Designing a nanobody against a DUF6455 domain-containing protein

The target is a DUF6455 domain-containing protein from Rhodobacterales; the sequence shown may be one domain of it. The binder is a nanobody, which meets its target mainly through three loops, CDR1, CDR2 and CDR3. Every structure and outcome here is computed, none measured in an assay.

Target sequence: MFGFKKMDEHADLVGRMADALGVDLIEEMQAGRLAPQELRATVVRCVGCGGAEDCAHFLSAHPDGADHTPAYCRNKDLLETLRGA
Starting nanobody: QVQLQESGGGLVQAGGSLRLSCAASGSIDGIFISGWYRQAPGKEREFVAGITLSGSTDYADSVKGRFTISRDNAKNTVYLQMNSLKPEDTAVYYCAVGFFLNLREMRRSGGKPAYWGQGTQVTVSS

Predicted starting complex, target first:
Amino acid sequence: MFGFKKMDEHADLVGRMADALGVDLIEEMQAGRLAPQELRATVVRCVGCGGAEDCAHFLSAHPDGADHTPAYCRNKDLLETLRGA
Amino acid sequence: QVQLQESGGGLVQAGGSLRLSCAASGSIDGIFISGWYRQAPGKEREFVAGITLSGSTDYADSVKGRFTISRDNAKNTVYLQMNSLKPEDTAVYYCAVGFFLNLREMRRSGGKPAYWGQGTQVTVSS
């Protein structure tokens, strides 16, 4: 069960993880490689992850970016696919 | 498709107030951030205010303390209360919704949200 505050928190984490991988989610949507429904699903998957604190620590430890999400990231396949596209 | 309907613009004396409204309809999945931009003649469109689903807000420095953004999630409507208006607030105000995941991205993106309204004119006379 997801409230608006939790959705906002995890939307921020998704955006920060994408930035760390060098993935511009807005550009991916404008190019048609990411549908709006997929973006919502990405945030929902992150809400369900339960690893928000570990994710925040990972992001703090990689200020210059990263090649991969942490192994536990439920959006790993999507984000790394967009990065390689 | 997302349709945005702005209302509430007009002519007002300096020091006065206006309230802008923006109703969103259509395929609103994936919209996390809504907000307002404005464009004065001969200037680039600039960020005014943004709001998240939970009600967290951000404002351009030039309007902070005078403008208040709010939303009604049941009506998919965003409001901009503009108080203590100044002639330099004169501009076309655009409602915008975007696939920005946070307010920092909306502010940084230079006004590249996914959908814009048609704009409503606000004119503040001295």
């Amino acid at each position: 069960m997801f409230g608006f505050k939790k959705m906002d928190e995890h939307a921020d984490l998704v955006g920060r993880m994408a930035d760390a991988l060098g993935v511009d989610l807005i550009e991916e949507m404008q190019a048609g490689r990411l549908a709006p429904q997929e973006l919502r699903a990405t945030v929902v998957r992150c809400v369900g992850c339960g690893g928000a604190e570990d994710c925040a620590h990972f992001l703090s430890a990689h200020p210059d970016g990263a090649d991969h999400t942490p192994a536990y990231c439920r959006n790993k396949d999507l984000l790394e696919t967009l990065r390689g596209a | 498709q997302v349709q945005l309907q702005e209302s509430g613009g007009g002519l007002v004396q300096a020091g006065g107030s206006l309230r802008l409204s923006c109703a969103a309809s259509g395929s609103i999945d994936g919209i996390f951030i809504s907000g307002w931009y404005r464009q004065a003649p001969g200037k680039e469109r600039e960020f005014v205010a943004g709001i998240t689903l939970s009600g967290s807000t951000d404002y351009a420095d030039s309007v902070k303390g005078r403008f208040t953004i709010s939303r009604d999630n049941a009506k998919n409507t965003v409001y901009l209360q503009m108080n203590s208006l100044k002639p330099e607030d004169t501009a076309v105000y655009y409602c915008a919704v975007g696939f920005f995941l946070n307010l920092r991205e909306m502010r940084r993106s230079g006004g590249k949200p996914a959908y814009w309204g048609q704009g409503t004119q606000v004119t503040v006379s001295s």

Residues are numbered sequentially along each chain. The site on the target is almost entirely helical. It mixes greasy residues such as Met7, Ala11, Ile26, Met29, Pro36 and Leu39 with acids (Asp8, Asp12, Asp19, Glu27) and bases (Lys5, Arg16, Arg40). The starting nanobody is the first template, and its predicted placement on the target is uncertain, so its own contacts can't be read. A design replaces the template only when its predicted binding is better.

1. Q: I was wondering whether you might tell me if the T52E change makes this nanobody a weaker binder of the target.
A: Yes, a weaker binder, by prediction, so the template stays. The mutation gives CDR2 a negative charge in place of a small, neutral threonine. Neither version has a clear placement, so the contacts don't explain the drop.

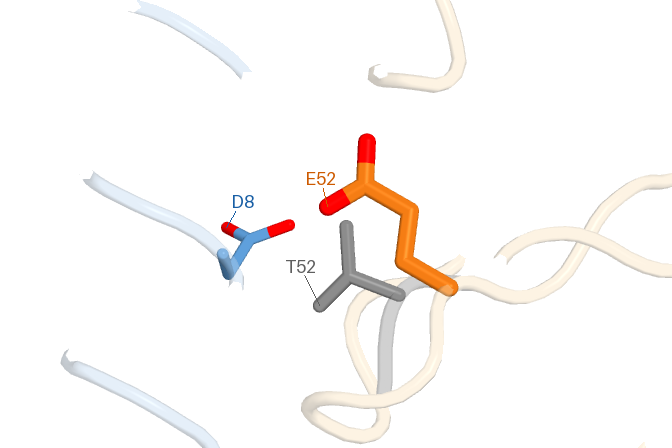
T52E in close-up, with the old side chain gray, the new one orange and target residue Asp8 blue. Each close-up shows one of several predicted models, with close polar atoms joined by dashes; a bond that most other predictions lack is treated as absent in the text.

2. Q: Up, down, or flat: binding after F32L, L53H, R108N and K112N together?
A: Down, in the model; the template is kept. CDR1 loses an aromatic ring, CDR2 swaps a greasy leucine for histidine, and CDR3 loses two positive charges. Losing those charges may hurt against a site with several acids, but no contacts are resolved and the four mutations can't be separated.

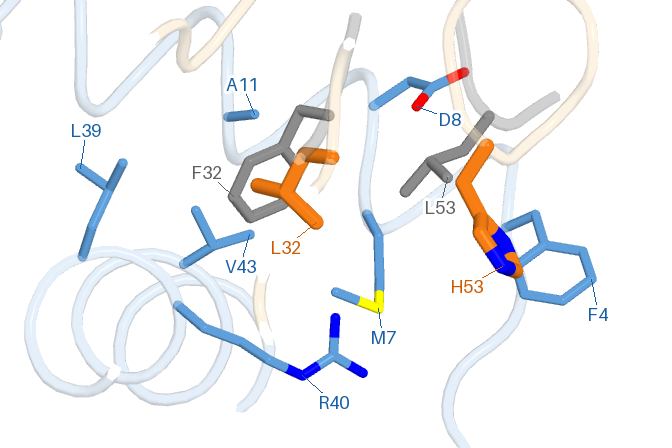
F32L and L53H in close-up, near target residues Phe4, Asp8, Leu39 and Arg40.

3. Q: True or false: T52H makes the nanobody a weaker binder of the target.
A: True, it is predicted to become weaker, and the template is unchanged. Histidine is bulkier than the CDR2 threonine it replaces. With no dependable placement before or after, the cause stays open.

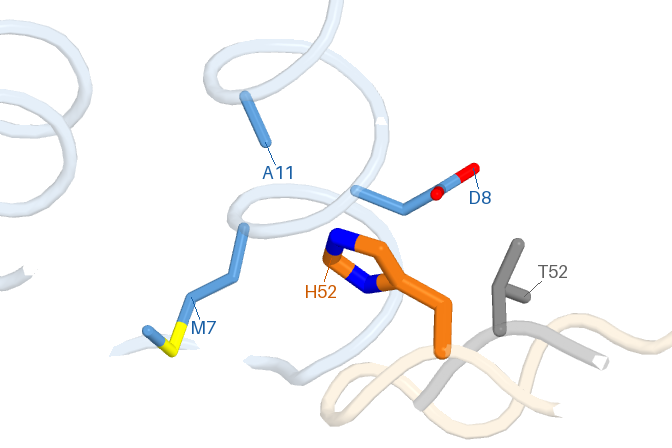
T52H in close-up, near target residues Met7, Asp8 and Ala11.

4. Q: After F32R, L101M and K112R, does the nanobody bind the target more or less avidly?
A: Less avidly, it seems from the prediction, and the template holds. L101M keeps a greasy side chain in CDR3 and K112R keeps a positive charge. F32R is the sharpest change, putting a charge where CDR1 had an aromatic ring, so it is a fair suspect. The contacts are unresolved, and the trio is never split.

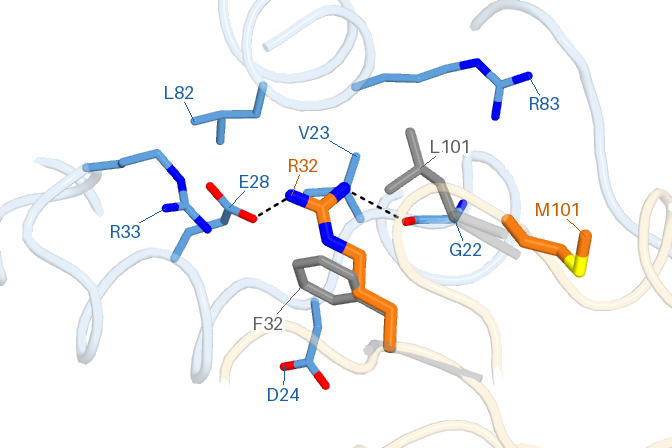
F32R and L101M in close-up, with the old nanobody laid onto the new pose and target residues including Asp24, Glu28 and Arg33.

5. Q: My supervisor asked me to check this, so I would be grateful for your help: is the version with D29S, F32W, S54T and F99V a better binder than the template?
A: No, it's predicted to be a poorer binder, and the template remains. F32W keeps an aromatic ring in CDR1, while F99V removes one from CDR3. That lost ring may matter, but D29S and S54T change too, and no contacts are clear enough to settle it.

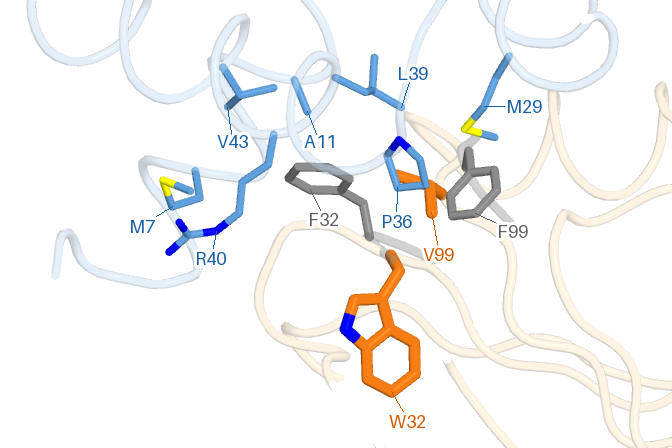
F32W and F99V in close-up, near target residues Met7, Met29, Pro36 and Leu39.

6. Q: I was wondering whether you might tell me if G30S makes this nanobody a weaker binder.
A: Not weaker, just equivalent, according to the model; the template stays. Glycine has no side chain to offer. The new Ser30 in CDR1 rests against the target's Pro36, perhaps too small a contact to shift binding.

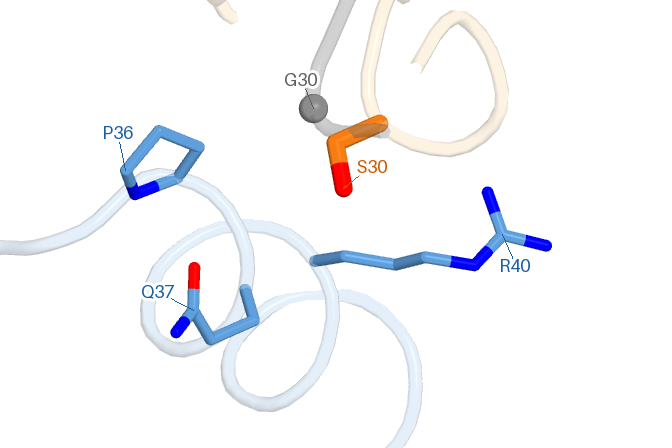
G30S in close-up, near target residues Pro36, Gln37 and Arg40.

7. Q: Up, down, or flat: binding after F32V?
A: Flat, as predicted, so the template is retained. Val32 is smaller than the CDR1 phenylalanine and makes no lasting contact with the target. Because Phe32's contacts in the template are unclear, nothing shows what, if anything, is given up.

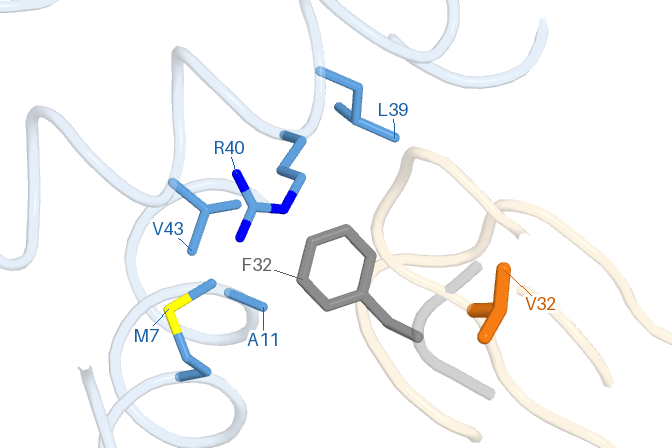
F32V in close-up, near target residues Met7, Ala11, Leu39 and Val43.

8. Q: True or false: F100I makes the nanobody a weaker binder of the target.
A: False; its predicted binding barely shifts, and the template stands. Ile100 in CDR3 nestles against the target's Ile26. One greasy side chain replaces another, which probably explains the small effect.

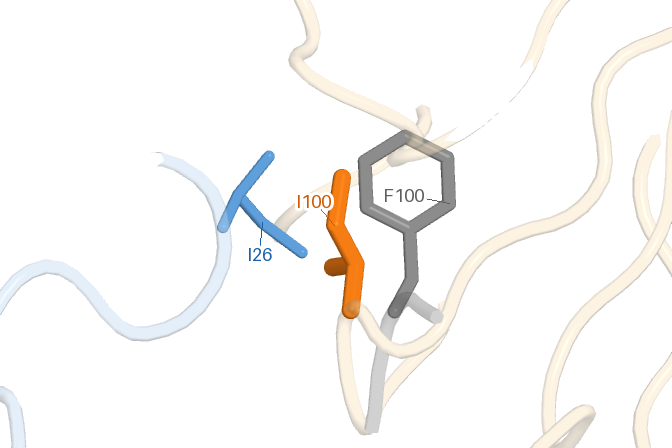
F100I in close-up, beside target residue Ile26.

9. Q: After L53F, F99D and L101F, does the nanobody bind more or less avidly?
A: Less avidly, the prediction suggests; the template is not replaced. L53F and L101F exchange greasy side chains for larger greasy ones. F99D is harsher, putting a negative charge where CDR3 had an aromatic ring, and may be costly beside a greasy surface. The placement is unclear, however, and the blame can't be assigned.

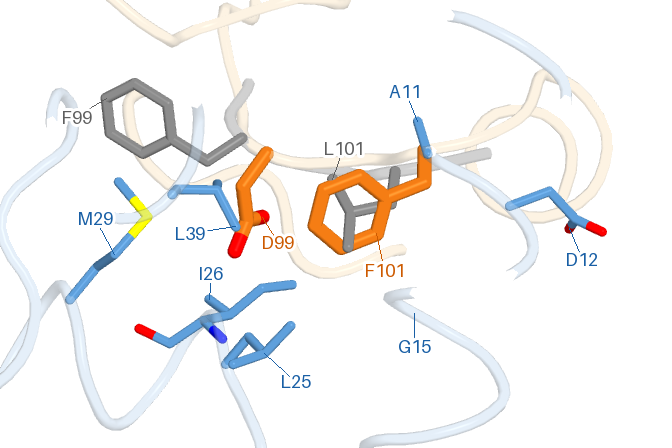
L101F and F99D in close-up, near target residues Ala11, Ile26, Met29 and Leu39.

10. Q: My supervisor would like to know: is the L53R version a better binder than the template?
A: No, they're on par in the prediction, so the template carries on. Arg53 in CDR2 lies against the target's Phe4, but its positive charge also sits near that of the target's Arg40. The contact and the repulsion may roughly cancel.

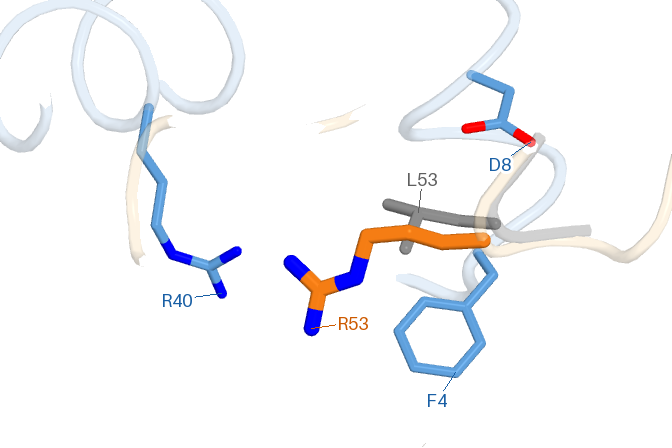
L53R in close-up, near target residues Phe4, Asp8 and Arg40.

11. Q: I was wondering whether you might tell me if F99Y makes this nanobody a weaker binder.
A: Not weaker; stronger, in fact, by prediction, and this design becomes the new template. Tyr99 in CDR3 presses against the target's Met29, Pro36 and Leu39. Tyrosine keeps the aromatic ring, which suits this greasy patch. What its extra hydroxyl adds is unknown, since Phe99's own contacts are unclear.

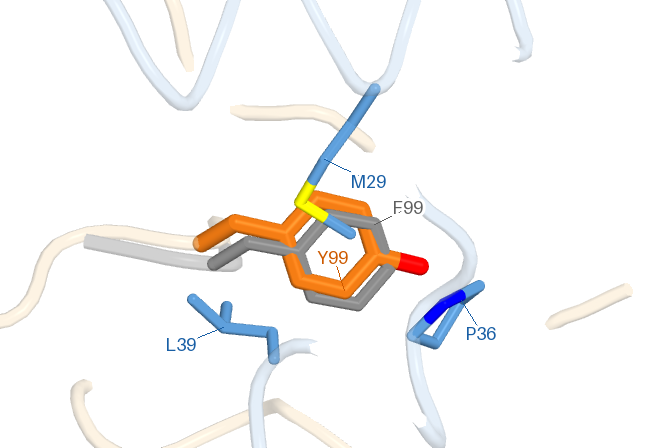
F99Y in close-up, with target residues Met29, Pro36 and Leu39.

12. Q: Up, down, or flat: binding after E105Q?
A: Up, the model says, and the template now carries Gln105. In CDR3, Glu105 holds its negative charge close to that of the target's Asp19. Gln105 is neutral and only grazes the target's Gly15 and Ile26. The gain therefore probably comes from relieving repulsion.

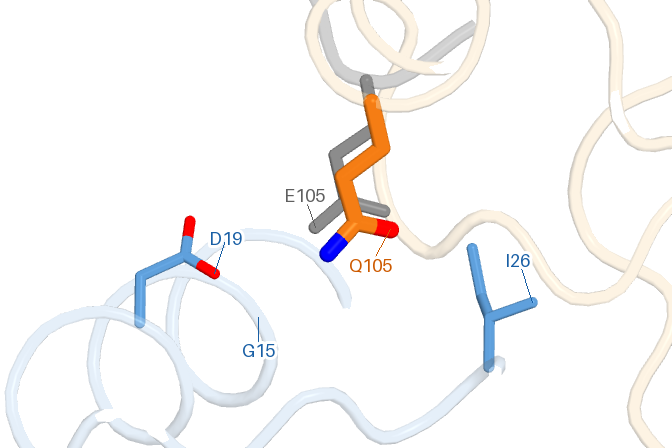
E105Q in close-up, near target residues Gly15, Asp19 and Ile26.

13. Q: True or false: S27P, D29Q, G30Q and Q105A together make the nanobody a weaker binder.
A: True, it is predicted to become weaker, and the template stays put. In CDR1, Ser27 loses a light touch on the target's Gln37. Asp29 gives up packing on Pro36 and Gln37, though Gln29's backbone hydrogen-bonds to Arg40. Gln30 packs on Pro36 and Gln37, where Gly30 only brushed Pro36, Leu39 and Arg40. Ala105 loses Gln105's slight contacts, and the binder's Phe32 trades Leu39 for Arg40. The losses may outweigh the gains, but no single mutation can be blamed.

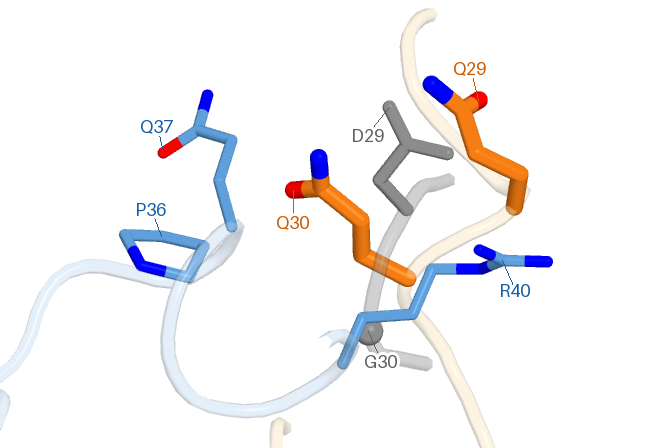
D29Q and G30Q in close-up, with the old nanobody laid onto the new pose and target residues Pro36, Gln37 and Arg40.

14. Q: After G30N, T52E and S56I, does the nanobody bind the target more or less avidly?
A: Far less avidly, by prediction, so the template is kept. Before the change, Gly30 brushes the target's Pro36, Leu39 and Arg40, Thr52 packs on and hydrogen-bonds to Asp8, and Ser56 has no steady contact. Afterwards the placement is no longer clear. The contacts can't say which mutation does the damage.

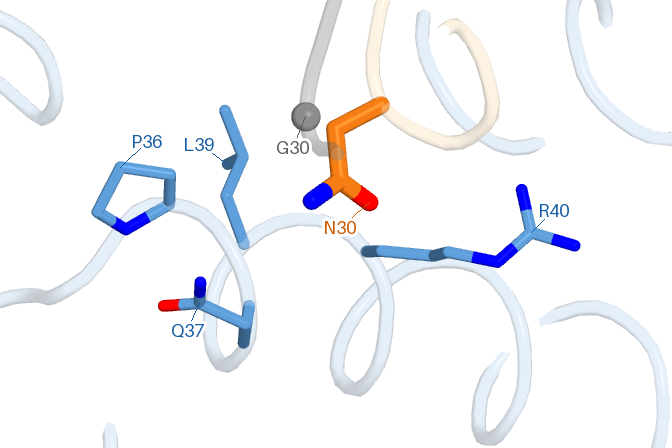
G30N in close-up, near target residues Pro36, Gln37, Leu39 and Arg40.

15. Q: My supervisor asks again: is the version with G30N, T52E, S54A and M106Y a better binder than the template?
A: Yes, it's the better binder in the prediction, and it becomes the template. Asn30 packs on the target's Gln37 and Leu39, and its side chain hydrogen-bonds to the backbone of Arg40. Glu52 packs on Asp8 despite the like charge. Ala54 loses Ser54's side-chain hydrogen bond to Asp8 but keeps the backbone one, along with packing on Phe4 and Lys5. Residue 106 makes no steady contact either way. Elsewhere, Phe32 gains Arg40, Leu53 gains Asp8 and Pro113 gains Ile26, while Asp29 loses Pro36 and Gln37. Asn30's new contacts may help, but the credit is shared. G30N and T52E also appear in design 14, so they need not ruin binding; S56I looks suspect there, without proof.

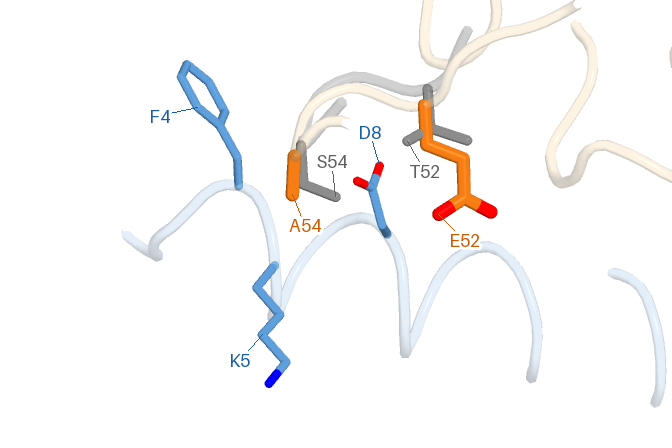
S54A and T52E in close-up, near target residues Phe4, Lys5 and Asp8.

16. Q: I was wondering whether you might tell me if E52S makes this nanobody a weaker binder.
A: Yes, a weaker binder, the model predicts; Glu52 stays in the template. Ser52 hydrogen-bonds to the target's Asp8 and removes the like charge, and Ala54 gains packing on Asp8. Yet Leu53 loses Asp8, and Pro113 loses Ile26 and Gln30. Those lost contacts may outweigh the relief.

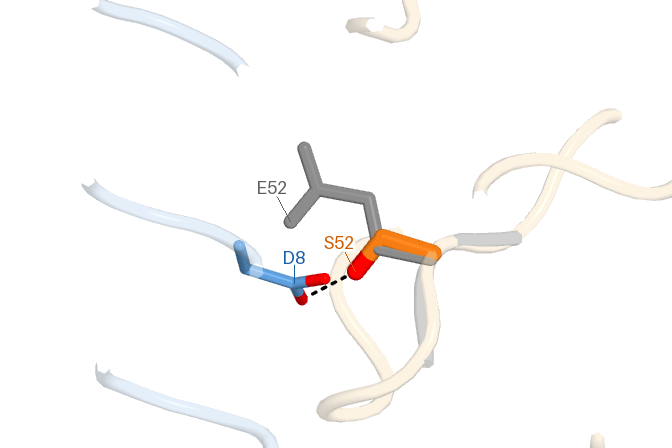
E52S in close-up, beside target residue Asp8.

17. Q: Up, down, or flat: binding after P113A?
A: Flat, in the prediction, and the template keeps Pro113. In CDR3, Pro113 packs on the target's Ile26 and Gln30; the smaller Ala113 keeps only Gln30. Meanwhile the binder's Lys112 gains a salt bridge with Glu27, which may make up the difference.

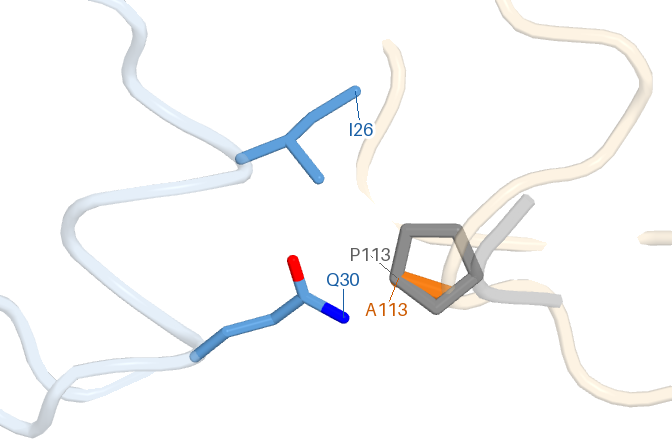
P113A in close-up, near target residues Ile26 and Gln30.

18. Q: True or false: R104A, G111L and P113A together make the nanobody a weaker binder.
A: False, it is predicted to become a stronger binder, and it takes over as the template. Arg104 has a salt bridge with the target's Asp12 but also sits near the like charge of Arg16; Ala104 has neither. Residue 111 has no steady contact before or after. Ala113 loses Ile26 and Gln30, while Lys112 gains packing on Ile26. P113A alone is flat, so the gain probably needs R104A, G111L or the combination, and the contacts don't settle which.

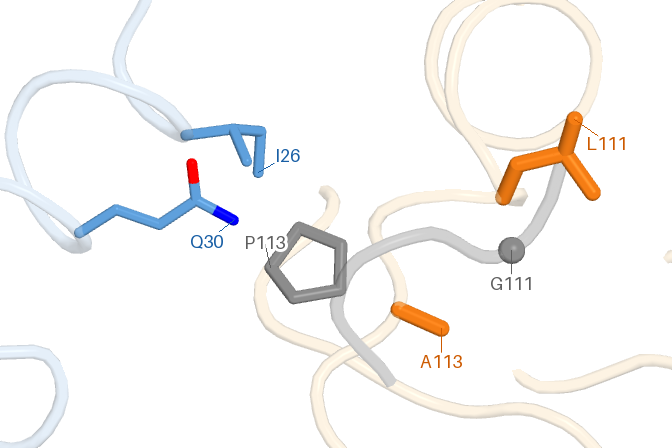
P113A and G111L in close-up, near target residues Ile26 and Gln30.

This last design is the best overall, with predicted binding far better than the start and a clearly defined predicted interface.

Final nanobody: QVQLQESGGGLVQAGGSLRLSCAASGSIDNIFISGWYRQAPGKEREFVAGIELAGSTDYADSVKGRFTISRDNAKNTVYLQMNSLKPEDTAVYYCAVGYFLNLAQYRRSGLKAAYWGQGTQVTVSS

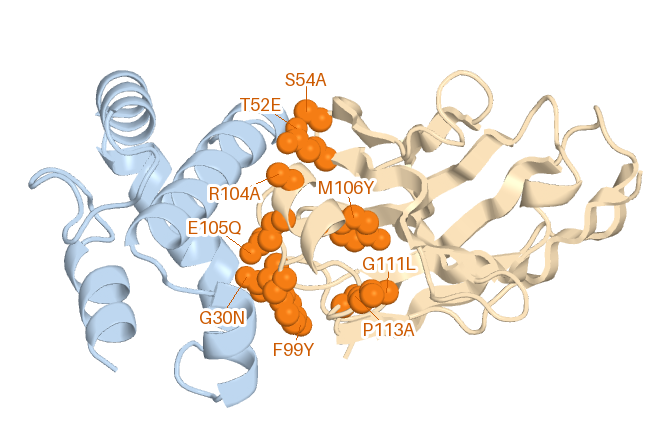
The whole final complex, with the target pale blue, the nanobody pale orange and the side chains that differ from the start shown as orange spheres.

What this target wants from a binder

The predictions favor a greasy core in CDR3. Tyr99 covers the target's Met29, Pro36 and Leu39, and an aromatic ring looks best there: the designs carrying valine or aspartate both fall, though alongside other mutations. Phe100 meets Ile26, where isoleucine does equally well early on. Leu101 packs on Ala11, Val14, Gly15 and Leu39, so a greasy side chain fits.

Around that core, charge should complement the target. Arg108 pairs with Asp19 and Lys112 with Glu27, so positive side chains suit both positions. Asn102 hydrogen-bonds to Asp12. At 105, neutral glutamine is favored over glutamate, which sits too near Asp19.

In CDR1, Asn30 reaches the backbone of Leu39 and Arg40, while Phe32 covers Met7, Ala11, Leu39, Arg40 and Val43. That makes a ring sensible at 32, although valine is no worse in the first template. In CDR2, Leu53 packs on Phe4 and Asp8, and small Ala54 packs on Phe4 and Lys5; the backbone of each hydrogen-bonds to Asp8.

Position 52 depends on context: glutamate hurts the first template but beats serine in a later one, despite facing Asp8. Avoid an acid at 105, be wary of one at 99, and treat isoleucine at 56 with caution, since its harm is only suspected.